The target is a DUF2513 domain-containing protein from Ligilactobacillus, and the sequence shown may be just one domain of it.

Target sequence: MKLNWDCFYNVLQTIEQHSTTTSNLPFSIFGDLQKEYGKDQVEYCLHQAYEADLLIGDDPFDAQGNFISTSDLSLKGHQFLADQDHNKE

The site combines helical residues, including W5, F8, Y44, H47, Y50, E51 and F80, with loop residues at M1 to L3, D53, L54 and the stretch from D59 to G65. The binder is an antibody Fv with a heavy and a light chain, each numbered sequentially along the sequence shown.

Starting design: VH: EVQLVESGGGLVQPGGSLRLSCAASGFNFGMSSIHWVRQAPGKGLEWVARINLFVDGTRYADSVKGRFTISADTSKNTAYLQMNSLRAEDTAVYYCARRELFEDDEIYNLDYWGQGTLVTVSS VL: DIQMTQSPSSLSASVGDRVTITCRASQDVRSYRYDTLAWYQQKPGKAPKLLIYWKDTLASGVPSRFSGSGSGTDFTLTISSLQPEDFATYYCQQYRNYLYTFGQGTKVEIK

The two are predicted to dock like this:
Amino acid sequence: MKLNWDCFYNVLQTIEQHSTTTSNLPFSIFGDLQKEYGKDQVEYCLHQAYEADLLIGDDPFDAQGNFISTSDLSLKGHQFLADQDHNKE
Amino acid sequence: EVQLVESGGGLVQPGGSLRLSCAASGFNFGMSSIHWVRQAPGKGLEWVARINLFVDGTRYADSVKGRFTISADTSKNTAYLQMNSLRAEDTAVYYCARRELFEDDEIYNLDYWGQGTLVTVSS
Amino acid sequence: DIQMTQSPSSLSASVGDRVTITCRASQDVRSYRYDTLAWYQQKPGKAPKLLIYWKDTLASGVPSRFSGSGSGTDFTLTISSLQPEDFATYYCQQYRNYLYTFGQGTKVEIK
């Protein structure tokens, strides 16, 4: 599956908007993105964000490939979003 | 064409330091990870470190944490491995290898490797 | 850490033989929807070459006589008809969570 960059950016932005110091984030926070891009693209974007060190917690997926939860953005994840806002056209 | 060229290997005494370079060309360096993998004489492959050049994210094998530092200069398309407090067990051929980020088939593989550079740590 | 154990450590075979090499992981190597397992070929004095990733996907330019299979913790590399250029050492590798671990290698020698 090829990465959709609009979906990827929106996934990270959604995590930033919903993050708290005390919770793992459920898949339901991506409800609008799931409708727009499909579940598979949203999950792929989450997987890619984890693989690229943009998330601080554990792997969002279990050994069966099912989503468990997502963590907050890493410092690199926040910086990426800040840079994208600056470079967005 | 994709190329990776290591340099900076040599003979060093225990406790010494070396800096290895991995000069890259023919691909989008900033959308890649660069990995160092070493092979002791007559032994298998051991992963050492990687830098995710998308966000300058670094990870290290436990055997080298605190002694080795991976870095990059994107203006020179070059990754570096600074090796400090070297030990005899660090003797190996050191390869750099690339992985493209965010591509379907290339996300989880080391598809291009350099020729390797020999590091010998002996008294 | 996920430990990778290959078997056998070496084998001798003739051109045209079917060769199988096994690799066992100490834990499941699946991440997301992929078995994060790769196979590499290495010839003396040369860098490793990627053969297979995601357990069973051939890397670009790799001959179809190479195939991968398995699931969970048990994986197999198969060479369906050994060619002279296939005499080499083969490594499996897991890459779940970017903690890359290689098997100890399997040397394939000509009889």
């Amino acid at each position: 599956m090829k990465l959709n960059w609009d979906c990827f950016y929106n996934v990270l932005q959604t995590i930033e908007q919903h993050s708290t110091t005390t919770s793992n984030l459920p898949f339901s926070i991506f409800g609008d993105l799931q409708k727009e891009y499909g579940k598979d693209q949203v999950e792929y974007c989450l997987h890619q964000a984890y693989e690229a060190d943009l998330l601080i917690g554990d792997d969002p997926f279990d050994a069966q490939g099912n989503f468990i939860s997502t963590s907050d953005l890493s410092l690199k994840g926040h910086q990426f979003l800040a840079d994208q806002d600056h470079n967005k056209e | 064409e994709v190329q990776l060229v290591e340099s900076g290997g040599g003979l060093v005494q225990p406790g010494g330091s070396l800096r290895l370079s991995c000069a890259a060309s023919g691909f989008n360096f900033g959308m890649s990870s660069i990995h160092w993998v070493r092979q002791a004489p007559g032994k298998g492959l051991e992963w050492v470190a990687r830098i995710n050049l998308f966000v300058d994210g670094t990870r290290y094998a436990d055997s080298v944490k605190g002694r080795f530092t991976i870095s990059a200069d994107t203006s020179k398309n070059t990754a570096y491995l600074q090796m400090n407090s070297l030990r005899a067990e660090d003797t190996a051929v050191y390869y750099c290898a690339r992985r493209e980020l965010f591509e379907d088939d290339e996300i989880y593989n080391l598809d291009y490797w350099g020729q390797g550079t020999l590091v010998t740590v002996s008294s | 850490d996920i430990q990778m154990t290959q078997s056998p450590s070496s084998l001798s075979a003739s051109v045209g033989d079917r060769v199988t090499i096994t690799c066992r992981a100490s834990q499941d190597v699946r991440s997301y929807r992929y078995d994060t397992l790769a196979w590499y070929q290495q010839k003396p004095g040369k860098a490793p070459k990627l053969l297979i990733y995601w357990k069973d996907t051939l890397a670009s330019g790799v001959p179809s006589r190479f195939s991968g299979s398995g699931s969970g913790t048990d994986f197999t590399l198969t060479i369906s008809s050994l060619q002279p250029e296939d005499f080499a050492t083969y490594y499996c590798q897991q890459y779940r969570n970017y903690l890359y671990t290689f098997g100890q290698g399997t040397k394939v020698e000509i009889k």

Every structure and effect described here is predicted, and none comes from a binding measurement.

## Light 33

Q: What does light R33->Y do in CDR-L1?

A: Predicted affinity decreases relative to the starting design. Light R33 forms salt bridges with target D40 and E43, whereas the variant cannot be placed reliably. A neutral tyrosine probably cannot replace a positive charge beside two acids.

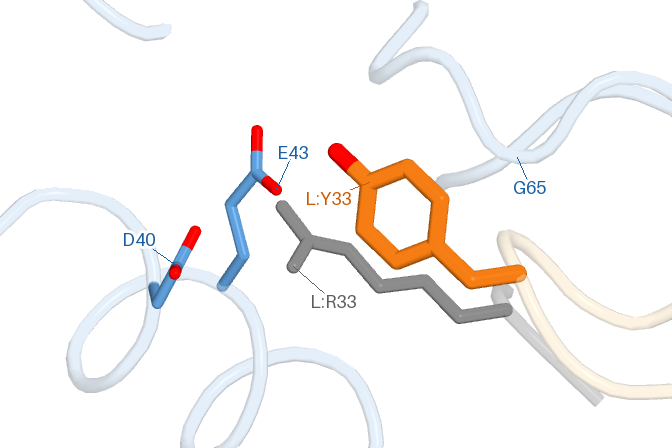
Light R33->Y overlaid on the earlier pose near target D40, E43 and G65, with the old side chain gray, the new one orange and target residues blue. Each close-up shows one of several predicted models, with close polar atoms joined by dashes; the text follows the consensus of the predictions, so the two can differ.

## Heavy 104 and light 31

Q: How does heavy D104->N / light S31->R fare?

A: It underperforms in silico. In the current lead, heavy D104 in CDR-H3 rests against target M1 and K2, and light S31 in CDR-L1 hydrogen-bonds to target D59. The variant's pose is uncertain. Lost charge or added bulk could be responsible, but the two swaps cannot be separated.

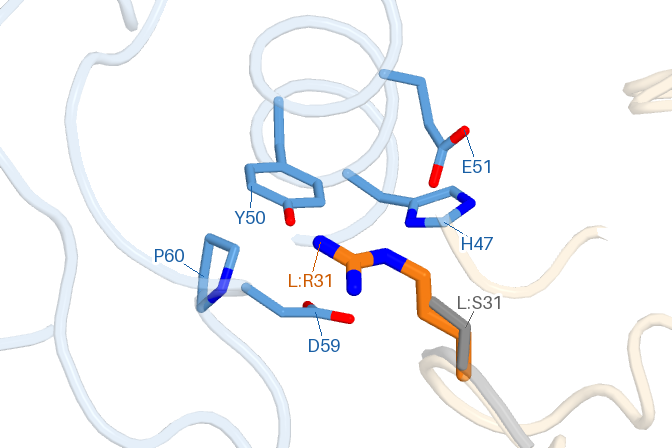
Light S31->R overlaid on the earlier pose near target H47, Y50, E51, D59 and P60.

## Heavy 104

Q: What about heavy D104->P alone?

A: Predicted affinity is essentially unchanged, and the current lead stays. Proline only grazes target M1, K2 and Y44. Light Y98 gains packing and a backbone hydrogen bond at target Y50, while light Y32 loses its bond to the target Y44 backbone. The aspartate seems dispensable here.

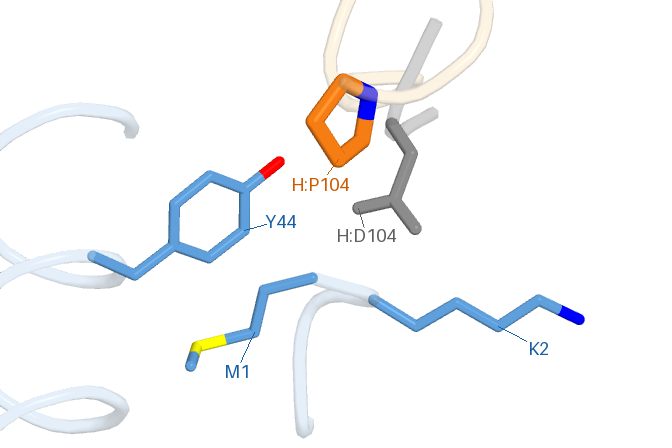
Heavy D104->P beside target M1, K2 and Y44.

## Heavy 52

Q: What follows from heavy N52->F in CDR-H2?

A: The variant underperforms in silico. Asparagine hydrogen-bonds to the backbone of target A52. Phenylalanine has no polar group to do so, a plausible reason why no dependable pose emerges.

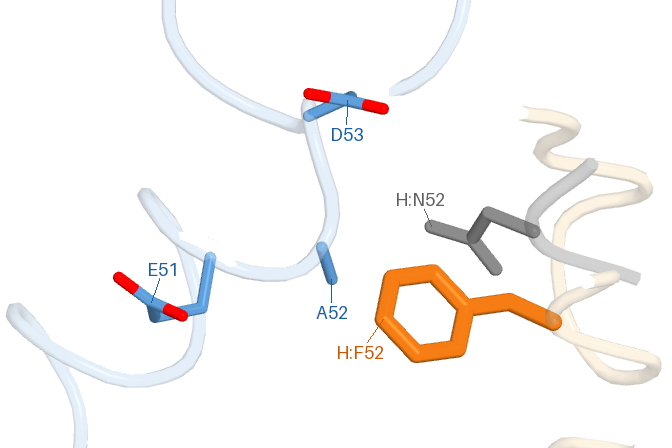
Heavy N52->F beside target E51, A52 and D53.

## Light 30

Q: How does light R30->K in CDR-L1 compare?

A: Predicted affinity decreases. Arginine lies against target A63 and Q64, and with lysine the binding mode is unresolved. Since the charge is retained, arginine's broad, flat tip may be what suits this loop.

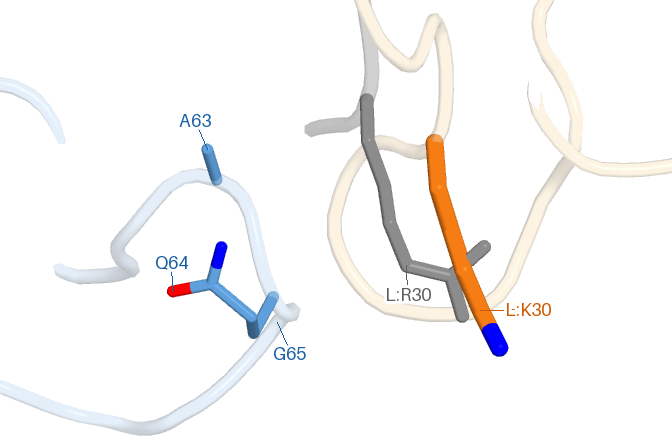
Light R30->K beside target A63, Q64 and G65.

## Heavy 52 again

Q: And heavy N52->G?

A: This swap underperforms in silico, leaving the placement in doubt. Both a large ring and the absence of a side chain do worse here, which points to asparagine's bond with the target A52 backbone as the likely missing feature.

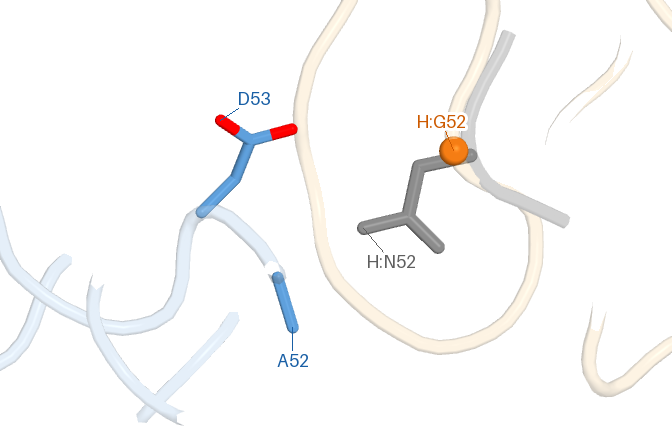
Heavy N52->G overlaid on the earlier pose near target A52 and D53.

## Heavy 106

Q: What is the effect of heavy E106->T in CDR-H3?

A: Predicted affinity increases, and this variant becomes the current lead. Neither side chain touches the target steadily. Light Y98 gains packing and a backbone bond at target Y50, and light Y32 loses its target Y44 backbone bond. The same shifts brought no benefit with heavy D104->P, so contacts do not explain the gain. Removing a negative charge may help against this acidic site.

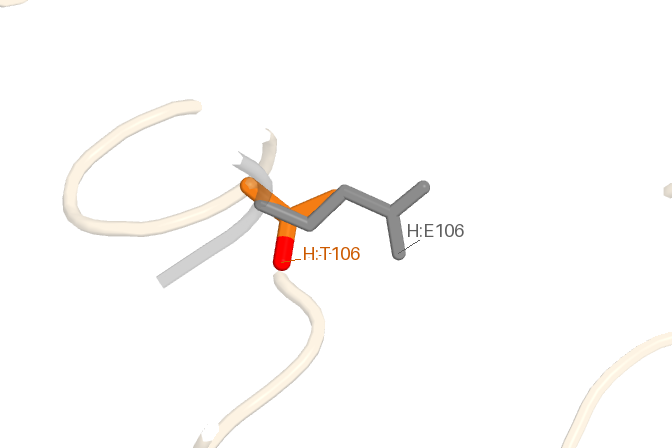
Heavy E106->T, with no target residue close enough to draw.

## Light 32

Q: Where does light Y32->F in CDR-L1 leave the design?

A: It underperforms the current lead in silico. Both rings pack against target E43, Y44, H47 and F61, and the variant adds a backbone-to-backbone bond with target G65. The contacts do not account for the decline, though tyrosine's hydroxyl may suit these partly polar surroundings.

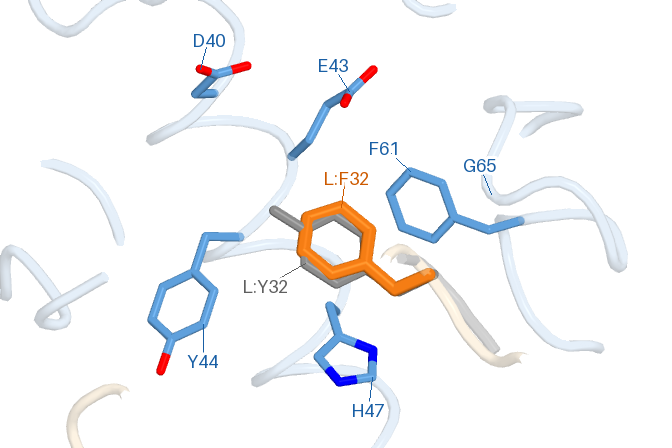
Light Y32->F among target D40, E43, Y44, H47, F61 and G65.

## Heavy 99 and 104

Q: What happens with heavy R99->E / heavy D104->K, both in CDR-H3?

A: Predicted affinity decreases sharply. In the current lead, heavy R99 forms a salt bridge with target E51, while heavy D104 bonds to the backbone of target M1 and K2. The variant has no trustworthy pose. Each reversal could bring like charges together, at target E51 and K2 respectively, so neither can be singled out.

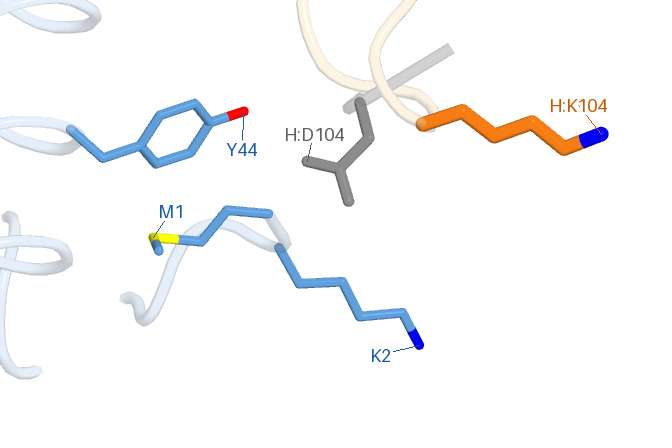
Heavy D104->K beside target M1, K2 and Y44.

## Light 31

Q: How does light S31->P perform?

A: It underperforms by a wide margin in silico, with no settled pose. Proline cannot make serine's hydrogen bond to target D59. It also constrains the backbone, which might disturb the neighbouring CDR-L1 contacts.

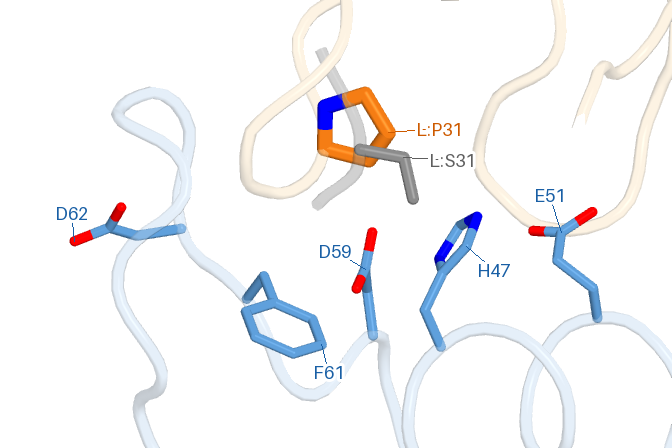
Light S31->P overlaid on the earlier pose near target H47, E51, D59, F61 and D62.

## Light 31 and 98

Q: What comes of light S31->A / light Y98->H?

A: The pair outperforms in silico, and both swaps enter the current lead. Alanine gives up the bond to target D59, which therefore appears optional. In CDR-L3, histidine keeps tyrosine's packing and backbone bond at target Y50 and adds packing on target E51. Light Y32 regains its target Y44 backbone bond, while heavy D104 stops packing on target K2. This comparison cannot divide the credit.

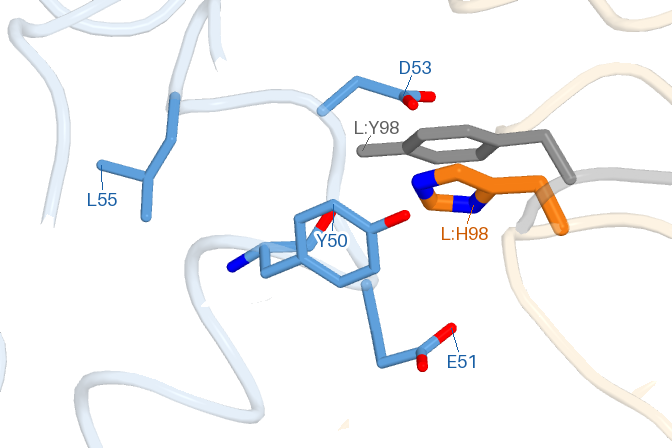
Light Y98->H beside target Y50, E51, D53 and L55.

## Light 32 again

Q: What does light Y32->K change?

A: Predicted affinity decreases steeply. Tyrosine here bonds to the backbone of target D40 and Y44 and nestles among target E43, Y44, H47 and F61. With lysine, the complex is poorly defined. Taken with the phenylalanine result, this suggests that both ring and hydroxyl matter.

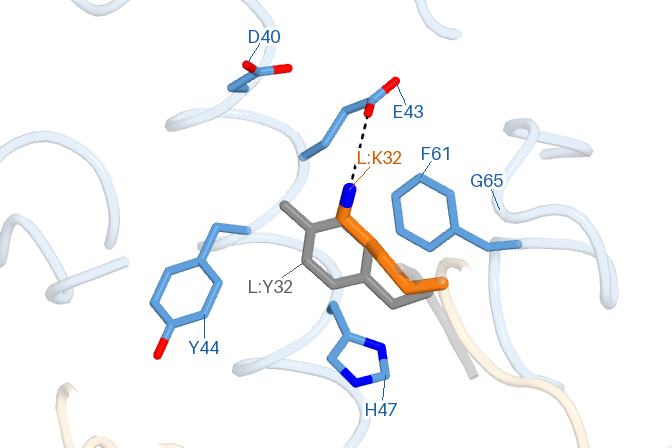
Light Y32->K among target D40, E43, Y44, H47, F61 and G65.

## Light 34 and 97

Q: How does light Y34->D / light N97->D turn out?

A: It underperforms in silico. Light Y34 in CDR-L1 brushes target M1, and light N97 in CDR-L3 hydrogen-bonds to target Y50. Neither aspartate holds a steady contact, and light Y95 stops packing on target E51. Extra negative charge may be unwelcome, although neither swap is tested alone.

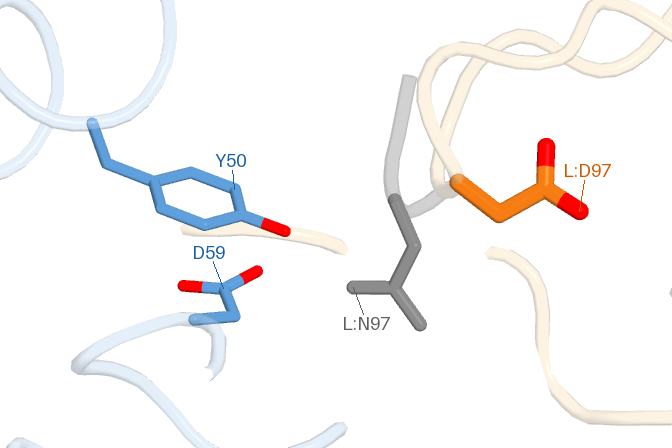
Light N97->D near target Y50 and D59.

## Heavy 54

Q: What is the result of heavy F54->M in CDR-H2?

A: A large decrease in predicted affinity. Phenylalanine sits against target W5 and F80, while the methionine variant cannot be positioned with confidence. These aromatic residues seem to prefer a rigid ring to a flexible hydrophobic chain.

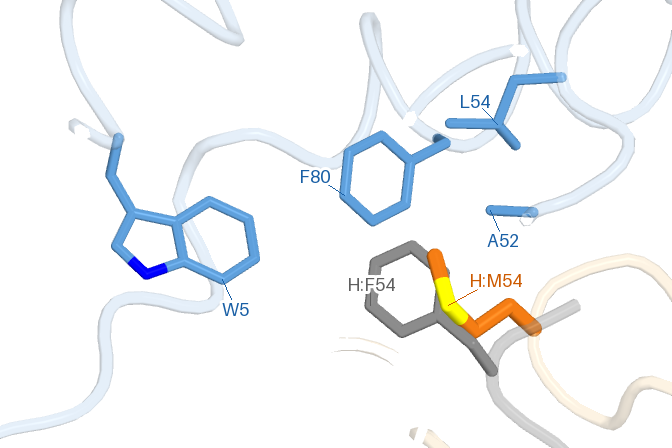
Heavy F54->M near target W5, A52, L54 and F80.

## Heavy 108

Q: How does the design respond to heavy Y108->S in CDR-H3?

A: Predicted affinity decreases. Tyrosine packs against and hydrogen-bonds to target H47, which serine is probably too short to reach. Heavy E103 and D105 gain contacts with target Y44 and M1, respectively, but light Y32 loses its target Y44 backbone bond and light Y95 lets go of target E51.

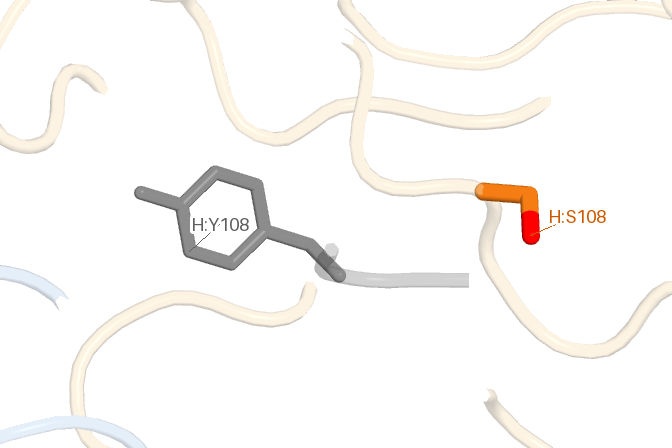
Heavy Y108->S with the old binder overlaid on the new pose and no target residue close enough to draw.

## Heavy 50

Q: What difference does heavy R50->K make in CDR-H2?

A: It underperforms heavily in silico. The salt bridge with target D53 survives, but light Y95 loses its hydrogen bond and packing with target E51. Arginine's shape may help organize this region, though the contacts only partly explain so large a drop.

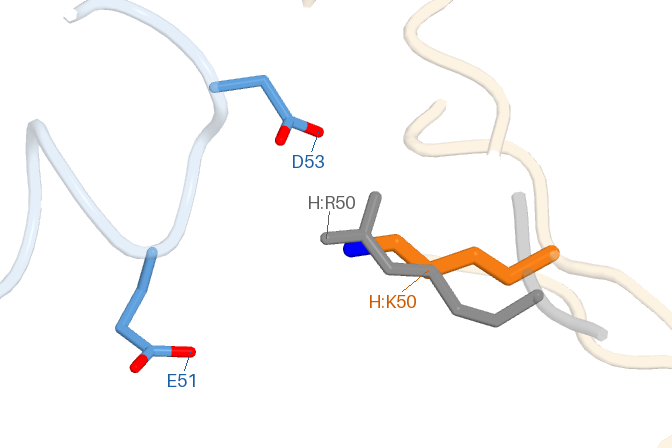
Heavy R50->K beside target E51 and D53.

## Light 98

Q: What happens when light H98->Y restores the original residue?

A: Predicted affinity decreases greatly. Histidine contacts target Y50 and E51, and with tyrosine the pose becomes unreliable. Because light A31 remains, this isolates histidine as important in this design and suggests that it drove the earlier paired gain. Its smaller polar ring may fit better beside target E51.

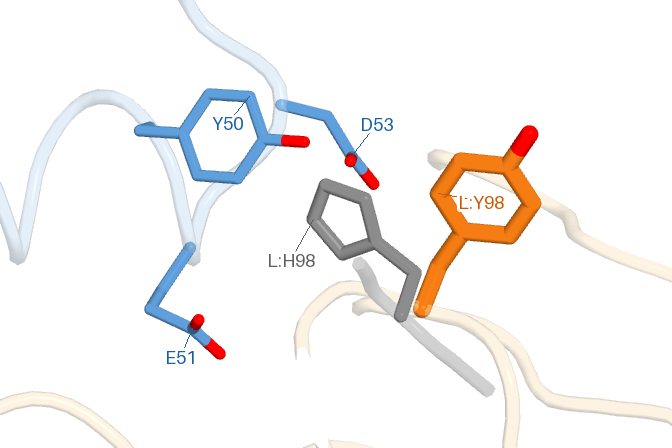
Light H98->Y beside target Y50, E51 and D53.

## Light 95

Q: What does light Y95->K bring to CDR-L3?

A: It outperforms in silico and becomes the current lead. Tyrosine's hydrogen bond and packing with target E51 give way to a salt bridge, the likely source of the gain. Heavy E103, D105 and T106 also gain hydrogen bonds with target Y44, M1 and Q48, respectively, while light N97 loses its bond to target Y50.

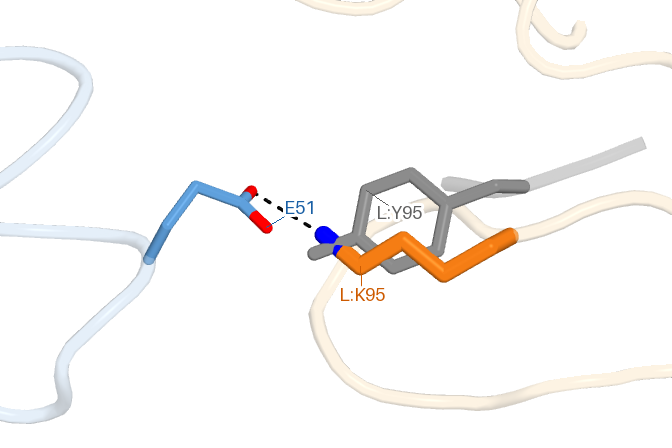
Light Y95->K beside target E51.

## The resulting design

The best design carries heavy E106->T / light S31->A / light Y95->K / light Y98->H. It far outperforms the start in silico, with moderate confidence in the predicted interface.

Final design: VH: EVQLVESGGGLVQPGGSLRLSCAASGFNFGMSSIHWVRQAPGKGLEWVARINLFVDGTRYADSVKGRFTISADTSKNTAYLQMNSLRAEDTAVYYCARRELFEDDTIYNLDYWGQGTLVTVSS VL: DIQMTQSPSSLSASVGDRVTITCRASQDVRAYRYDTLAWYQQKPGKAPKLLIYWKDTLASGVPSRFSGSGSGTDFTLTISSLQPEDFATYYCQQKRNHLYTFGQGTKVEIK

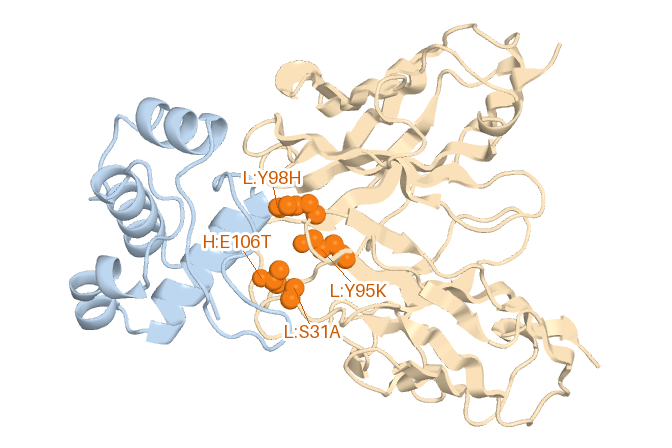
The final complex, with the target pale blue, the binder pale orange and side chains that differ from the start as orange spheres.

## What this target wants

The predictions favor positive charges facing the target's acids: light R33 at D40 and E43, light K95 and heavy R99 at E51, and heavy R50 and R59 at D53. Lysine underperforms arginine at both heavy 50 and light 30.

They also favor particular rings: heavy F54 against target W5 and F80, light Y32 among target Y44, H47 and F61, heavy Y108 at target H47, and light H98 beside target Y50 and E51. Heavy F102 packs into the hydrophobic patch around target W5 and F8, although no variant tests it.

Small polar residues suit heavy 52, where asparagine reaches the target A52 backbone, and heavy 106, where threonine does better than glutamate. Heavy 104 tolerates proline. The computed results argue against proline at light 31, against replacing the interface rings with non-aromatic side chains at heavy 54, heavy 108 or light 32, and, more tentatively, against adding acids near this already acidic surface.